Nanobody substitutions against a Clostridium dehydrogenase

A phenylalanine sits on a helix of the target, among aliphatic side chains from that helix and neighbouring strands. The target is an NAD(P)-dependent short-chain dehydrogenase from Clostridium, possibly only part of the protein, and the binder is a nanobody. All structures and binding outcomes here are computed predictions, not measurements.

Target: MDYKNKVCIITGGALGIGRCLTREFSNVGAKVIFIDKNKEAGNENVEYIKRKGGEVEFFLGDIAEEDTLYKFAEFIIKKYKNIKI

Starting nanobody: QVQLVESGGGLVQAGGSLRLSCAASGFTFSIIIMAWYRQAPGKEREWVAAILVAFGVTKYADSVKGRFTISRDNAKNTVYLQMNSLKPEDTAVYYCYVLSGDQYWGQGTQVTVSA

A model of the two together, with the target as the first chain:
Amino acid sequence: MDYKNKVCIITGGALGIGRCLTREFSNVGAKVIFIDKNKEAGNENVEYIKRKGGEVEFFLGDIAEEDTLYKFAEFIIKKYKNIKI
Amino acid sequence: QVQLVESGGGLVQAGGSLRLSCAASGFTFSIIIMAWYRQAPGKEREWVAAILVAFGVTKYADSVKGRFTISRDNAKNTVYLQMNSLKPEDTAVYYCYVLSGDQYWGQGTQVTVSA
């Protein structure tokens, strides 16, 4: 399975297993988007992945809160809204 | 092989309703977004409604909010667009869109709303 340039979304991507997944997908060329409530750990993971040449975006939010999920959905949809045919 | 098959388009009078369907198959990656776009003659394709599949969160363009409802069959990779209170301005080719690793587009289904 070729992950190069594929969009991958990881919840809980700042620490632990989620962080490992963001880095593994980035290592194989995926475009990684992750959401986590831990601002500092999330920013550290973005810095790490970018230093390795990876493409990553971090959305700060707590997925246990409904408002966060709505904002995250808006963020993702806006990111892909302007793609022309 | 990935396939998106739209159906449910047609001719309807203003104030009427239509329900569009998009059957999605052949995906290797998890489906992230299922959405509908539309393109009226001489205009750019515009976003109409979307669902972020993992969380079930829906979002609508302001022009259709309160009139259109996007939904998904949880057991199938089929997305629907229920279009109520249709206006002539809603006349367009409606395209199914899926984000799943890559972006995929259907061939479109024509919706025509007569005055």

Numbering is sequential, not an antibody scheme. Substitutions are always in the nanobody, and each candidate is built on and compared with the best design so far. The starting design has no reliable modelled placement, so its contacts are unknown.

The first candidate, Gly101→Ala, adds a methyl group in CDR3. It is predicted to be deleterious. The nanobody remains unplaced, leaving no contacts to explain why.

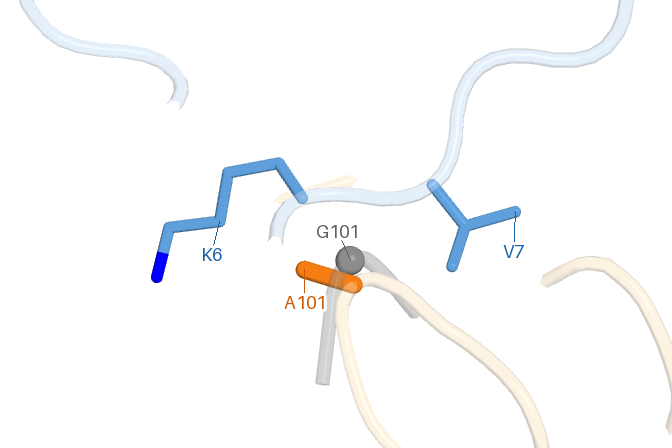
Gly101→Ala near target Lys6 and Val7, with the old side chain gray, the new one orange and target residues blue. Each close-up shows one of several predicted models, with close polar atoms joined by dashes; the text goes by what most predictions agree on, which may be fewer bonds.

Lys59→Arg keeps a positive charge in CDR2. It is predicted to be neutral and is not kept, although the arginine is modelled against target Ile77, with a salt bridge to Glu74.

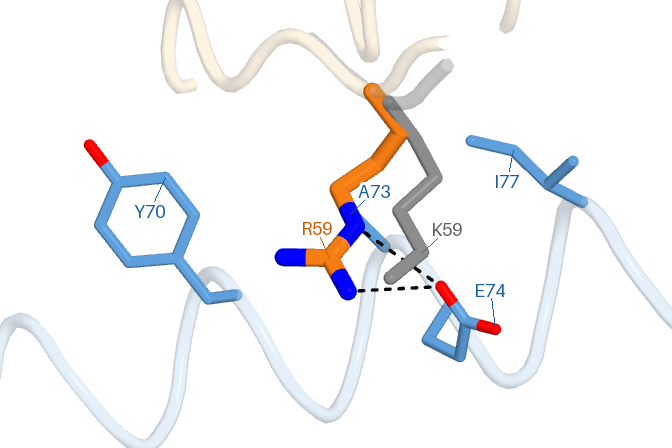
Lys59→Arg with target Tyr70, Ala73, Glu74 and Ile77.

Phe29→Trp/Ala50→Gly enlarges a CDR1 ring and removes a CDR2 methyl. The pair scores below the start, and with no dependable placement the cause is unclear.

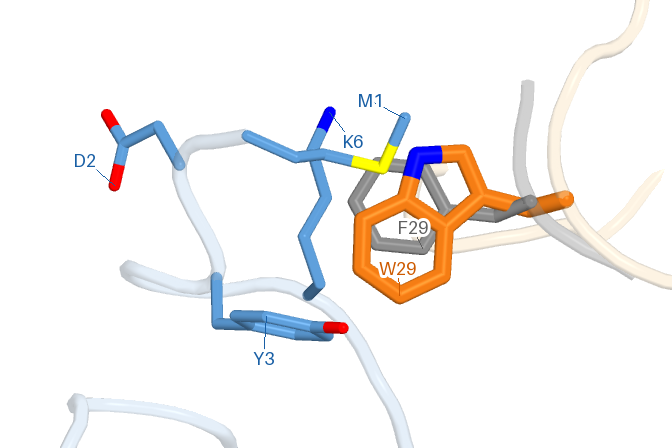
Phe29→Trp with target Met1, Asp2, Tyr3 and Lys6.

Ile33→Arg/Phe55→Leu puts a charge in CDR1 and removes a CDR2 ring. This candidate is predicted to bind more weakly, again without trustworthy contacts to interpret.

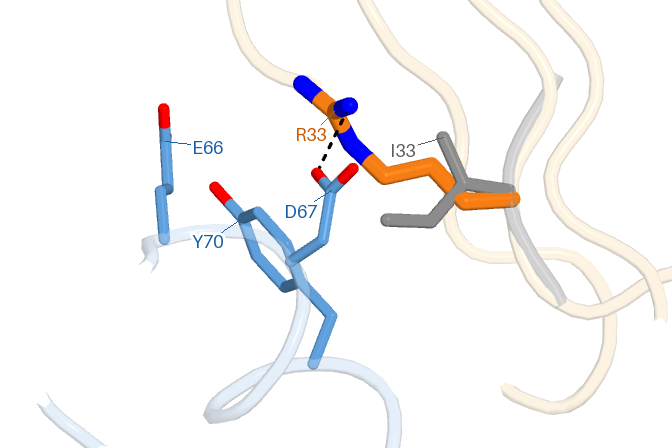
Ile33→Arg near target Glu66, Asp67 and Tyr70, with the old binder overlaid on the new pose.

Ala54→Ile/Gly56→Asn enlarges two small CDR2 residues. The pair is predicted to be strongly beneficial and becomes the best design so far, now with a credible placement. Ile54 only grazes target Ile9 and Phe72, and Asn56 has no consistent partner. Such sparse contacts hardly explain the gain; either substitution might favor a loop shape that fits the target.

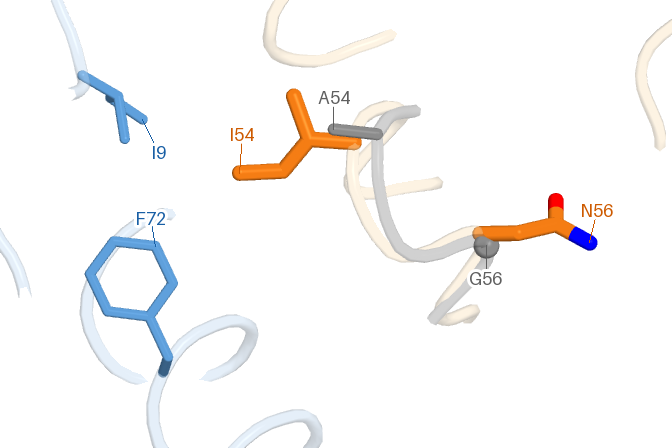
Ala54→Ile/Gly56→Asn with target Ile9 and Phe72.

Lys59→Arg returns on this background, where the lysine lies against target Glu74 and Ile77. It is predicted to be neutral and is set aside. Arginine keeps Ile77 and trades Glu74 for Tyr70, suggesting that either long side chain serves.

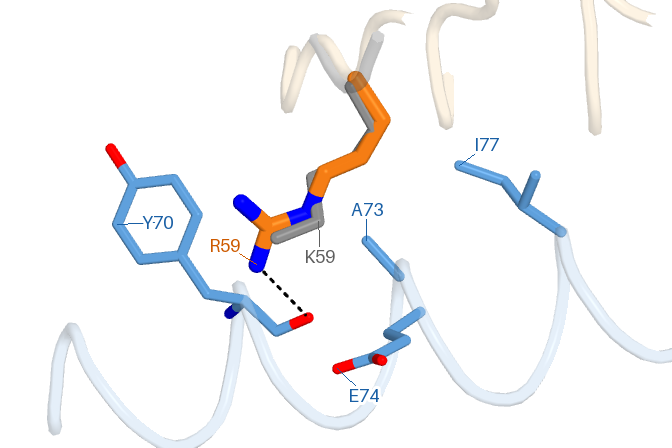
Lys59→Arg beside target Tyr70, Ala73, Glu74 and Ile77.

Phe29→Trp/Val57→Pro replaces a ring touching target Met1, Tyr3 and Lys6, and a valine resting on Leu69, Tyr70 and Ala73. It scores far below the best design so far. Trp29 additionally reaches Cys8, but Pro57 loses Leu69, and the nanobody's Phe55 leaves Phe72. Proline may distort CDR2, though the tryptophan could also be responsible.

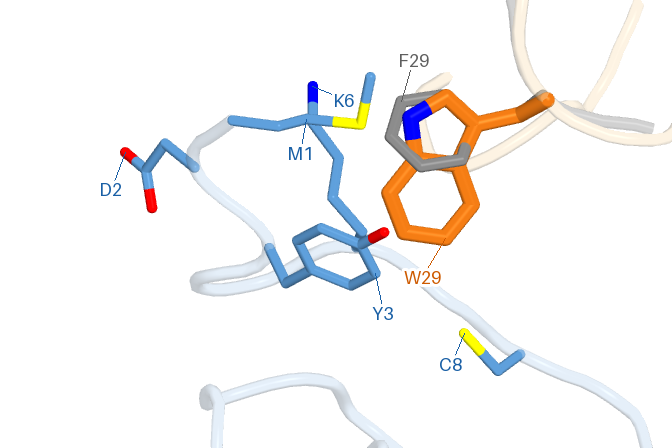
Phe29→Trp with target Met1, Asp2, Tyr3, Lys6 and Cys8.

Phe29→Tyr/Thr58→Lys alters the same ring and a CDR2 threonine with no lasting target contact. It is predicted to bind more tightly, and both substitutions are carried forward. Tyr29 keeps the old partners and hydrogen-bonds to the backbone of target Asp2, presumably through its hydroxyl. Lys58 brushes Tyr70, while the nanobody's Leu52 loses Ile76. The hydrogen bond is a plausible cause, but this pair does not isolate it.

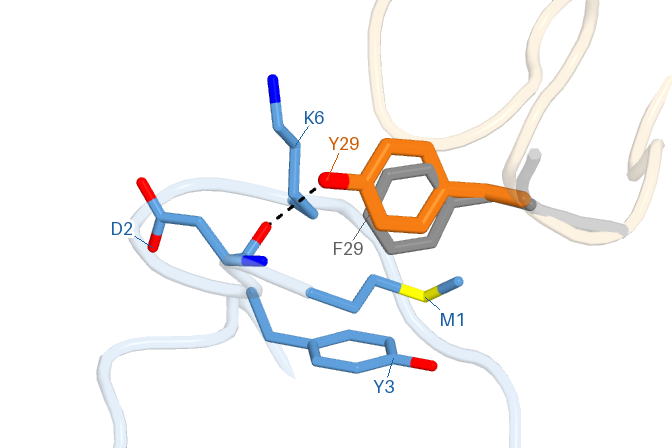
Phe29→Tyr with target Met1, Asp2, Tyr3 and Lys6.

Ser30→Pro changes a CDR1 residue without a regular partner. It is predicted to be neutral and is not adopted. Proline skims target Tyr3 while the nanobody's Thr28 loses Met1, perhaps an even exchange.

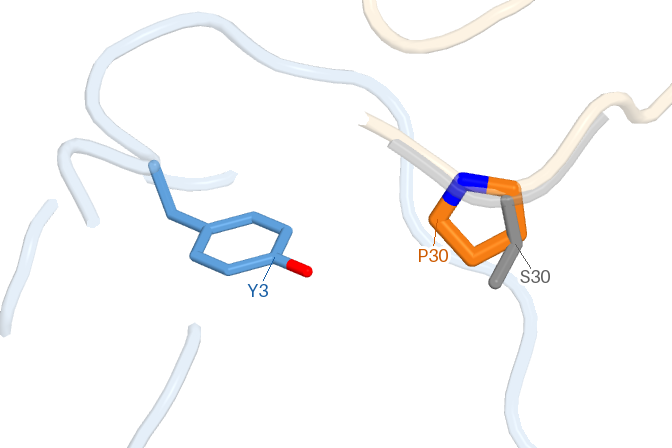
Ser30→Pro with target Tyr3.

Ile32→Phe/Ile54→Trp replaces one isoleucine lying on the target strand at Val7 and Ile9, and another that now just reaches Thr11. The pair is predicted to be strongly deleterious. The nanobody can no longer be placed reliably, possibly because one or both rings are too bulky.

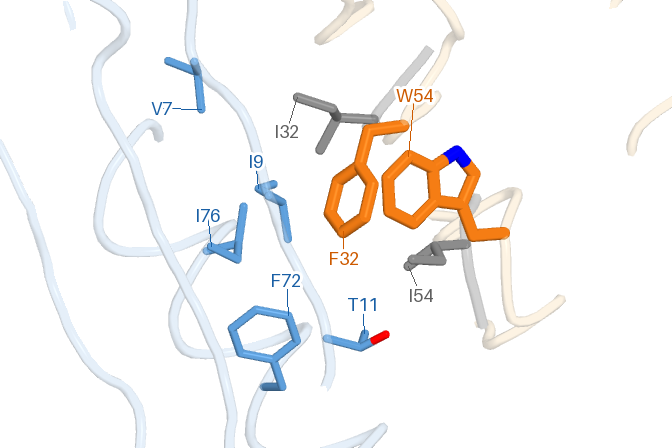
Ile32→Phe/Ile54→Trp with target Val7, Ile9, Thr11, Phe72 and Ile76.

Thr28→Ser/Val57→Pro changes residues touching target Met1 and the Leu69, Tyr70 and Ala73 patch, respectively. It is predicted to bind much more weakly. Ser28 keeps Met1, but Pro57 again loses Leu69. Despite gains elsewhere, the nanobody's Leu52 leaves Phe72, and Phe55 leaves Thr11 and Ile63. The repeated CDR2 disruption points to proline, although it is never tested alone.

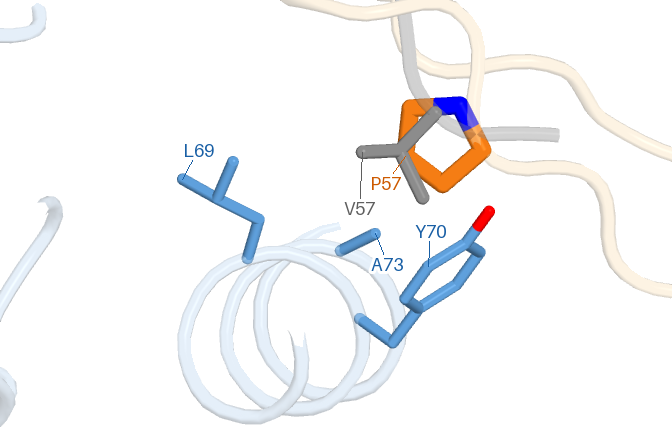
Val57→Pro with target Leu69, Tyr70 and Ala73.

Thr28→Ala/Ile32→Arg alters the CDR1 contacts with target Met1 and with Val7 and Ile9. It scores far below the best design so far, and its placement becomes uncertain. Burying a charge against that nonpolar strand is a likely cost, though Ala28 may contribute.

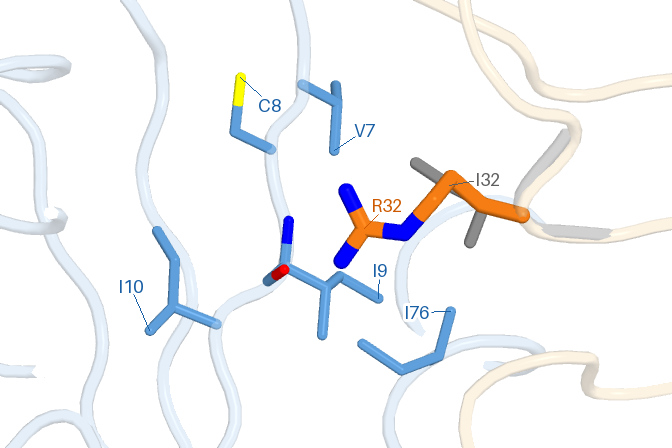
Ile32→Arg overlaid on the earlier design's pose, with target Val7, Cys8, Ile9, Ile10 and Ile76.

Thr28→Leu/Phe55→Val changes the contact with target Met1 and a ring nestled among Thr11, Ile63, Leu69 and Phe72. The predicted effect is strongly deleterious. Leu28 hardly reaches Met1, and Val55 retains only Leu69. Valine is probably too short to fill this hydrophobic hollow, though the two effects cannot be separated.

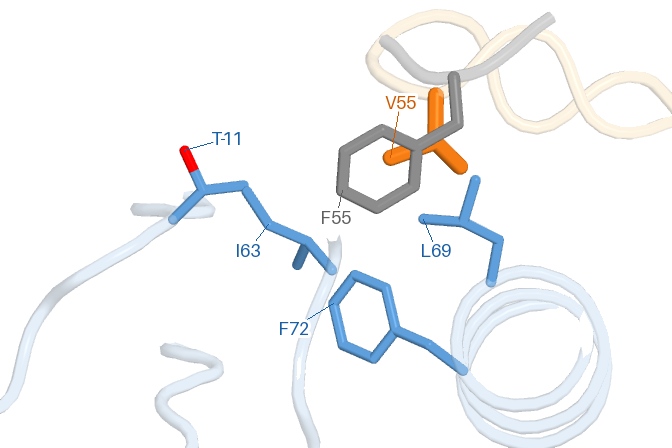
Phe55→Val with target Thr11, Ile63, Leu69 and Phe72.

Asp102→Asn removes the charge from a CDR3 residue that forms a salt bridge with target Lys6. It is predicted to bind much more weakly. Asparagine still touches Lys6, but the salt bridge is gone. Other contacts shift too, with the nanobody's Phe55 losing Ile63, yet the near-identical size of the two residues suggests that charge is what matters.

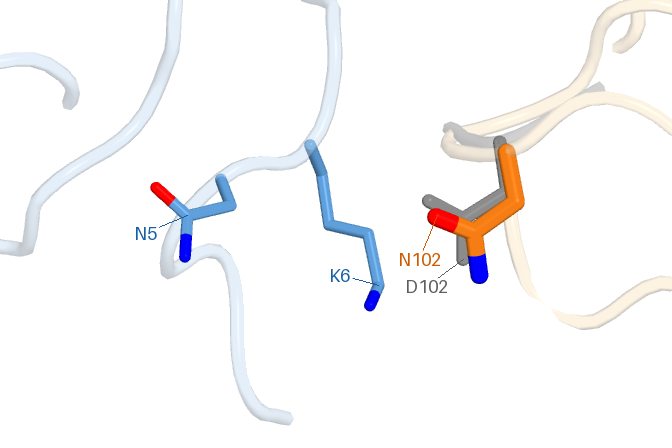
Asp102→Asn with target Asn5 and Lys6.

Ile32→Asp/Gln103→Met replaces the isoleucine on target Val7 and Ile9, and a CDR3 glutamine against Tyr80 and Ile83. It scores far below the best design so far. Met103 adds Lys81, Asp32 loses Val7, and several framework and CDR2 contacts rearrange. A carboxylate on a nonpolar surface is the likelier culprit, since it sheds water without gaining a charged partner.

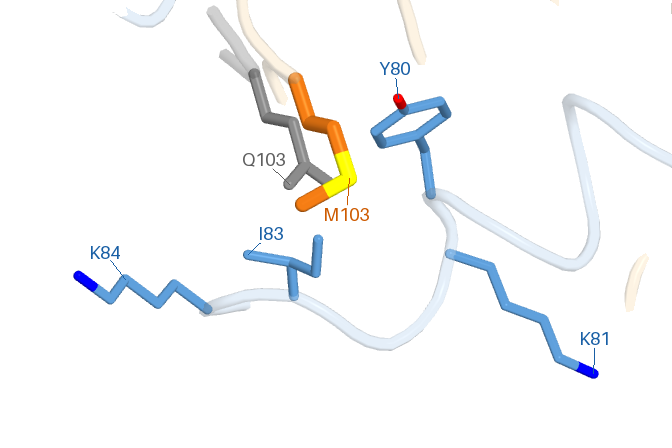
Gln103→Met with target Tyr80, Lys81, Ile83 and Lys84.

Ile33→Leu moves the branch point of a CDR1 side chain touching target Ile76 and Ile77. It is predicted to be beneficial and joins the best design so far. Leucine keeps the same partners, and the nanobody's Trp105 loses Ile85, so the contacts do not explain the gain. Leucine may simply fit the helix better.

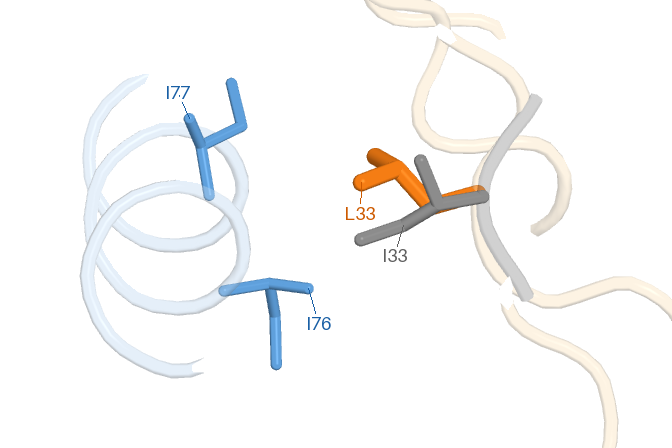
Ile33→Leu with target Ile76 and Ile77.

Leu52→Asp/Leu99→Asp replaces a CDR2 leucine on target Phe72 and Ala73 and a CDR3 leucine on Tyr80. The pair is predicted to be strongly deleterious. No credible placement survives, probably because short, charged side chains cannot replace hydrophobic contact with the helix at one or both positions.

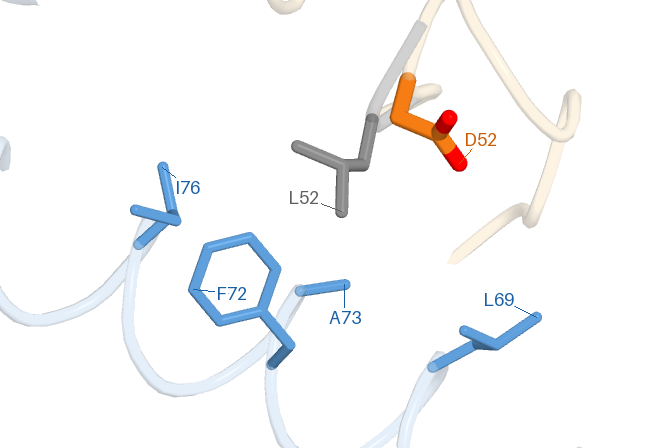
Leu52→Asp overlaid on the earlier design's pose, with target Leu69, Phe72, Ala73 and Ile76.

Tyr29→Trp enlarges the ring that touches target Met1, Asp2, Tyr3 and Lys6 and hydrogen-bonds to the Asp2 backbone. It is predicted to bind much more weakly. Tryptophan gains Cys8 but loses Asp2 and the hydrogen bond. This supports a role for the tyrosine hydroxyl, although extra bulk may also hurt.

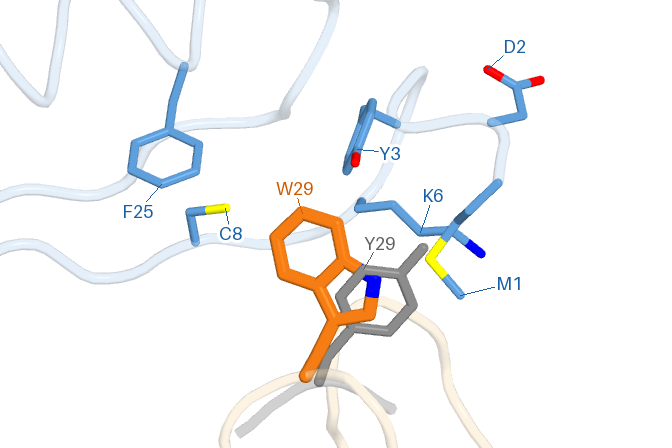
Tyr29→Trp with target Met1, Asp2, Tyr3, Lys6, Cys8 and Phe25.

The best design overall carries Phe29→Tyr/Ile33→Leu/Ala54→Ile/Gly56→Asn/Thr58→Lys. It scores far above the start and has a confidently modelled interface.

Final nanobody: QVQLVESGGGLVQAGGSLRLSCAASGFTYSIILMAWYRQAPGKEREWVAAILVIFNVKKYADSVKGRFTISRDNAKNTVYLQMNSLKPEDTAVYYCYVLSGDQYWGQGTQVTVSA

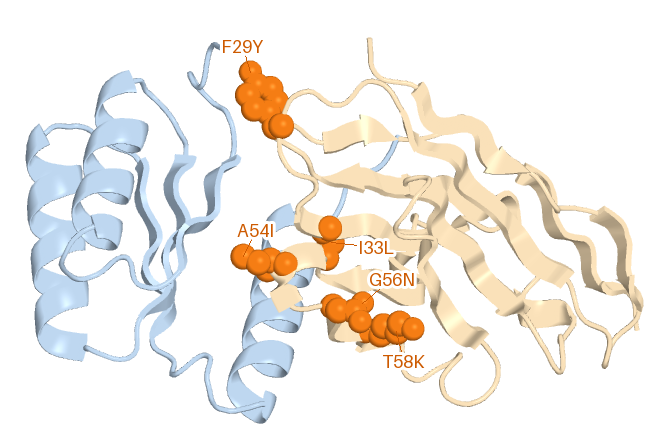
The final complex, with the target pale blue, the binder pale orange and side chains that differ from the start as orange spheres.

Against this target, the predictions favor a hydrophobic core with specific polar contacts beside it. The nanobody's Leu33, Leu52, Val57 and Leu99 cover the helix from target Leu69 to Tyr80, Phe55 fills the hollow beside Phe72, and Ile32 lies on Val7 and Ile9. Ile54 and Asn56 are favored as a pair, and position 59 accepts lysine or arginine.

Near the target's N-terminus, the predictions favor tyrosine at nanobody position 29 for the Asp2 backbone and a negative charge at 102 for Lys6, with Gly101 making a backbone hydrogen bond to Val7. They most clearly disfavor tryptophan at 29 and asparagine at 102, and alanine at 101 scores below glycine in the starting design. With less certainty, because these substitutions come in pairs, they argue against charges at 32, 33, 52 or 99, large rings at 32 or 54, a smaller side chain at 55 and proline at 57.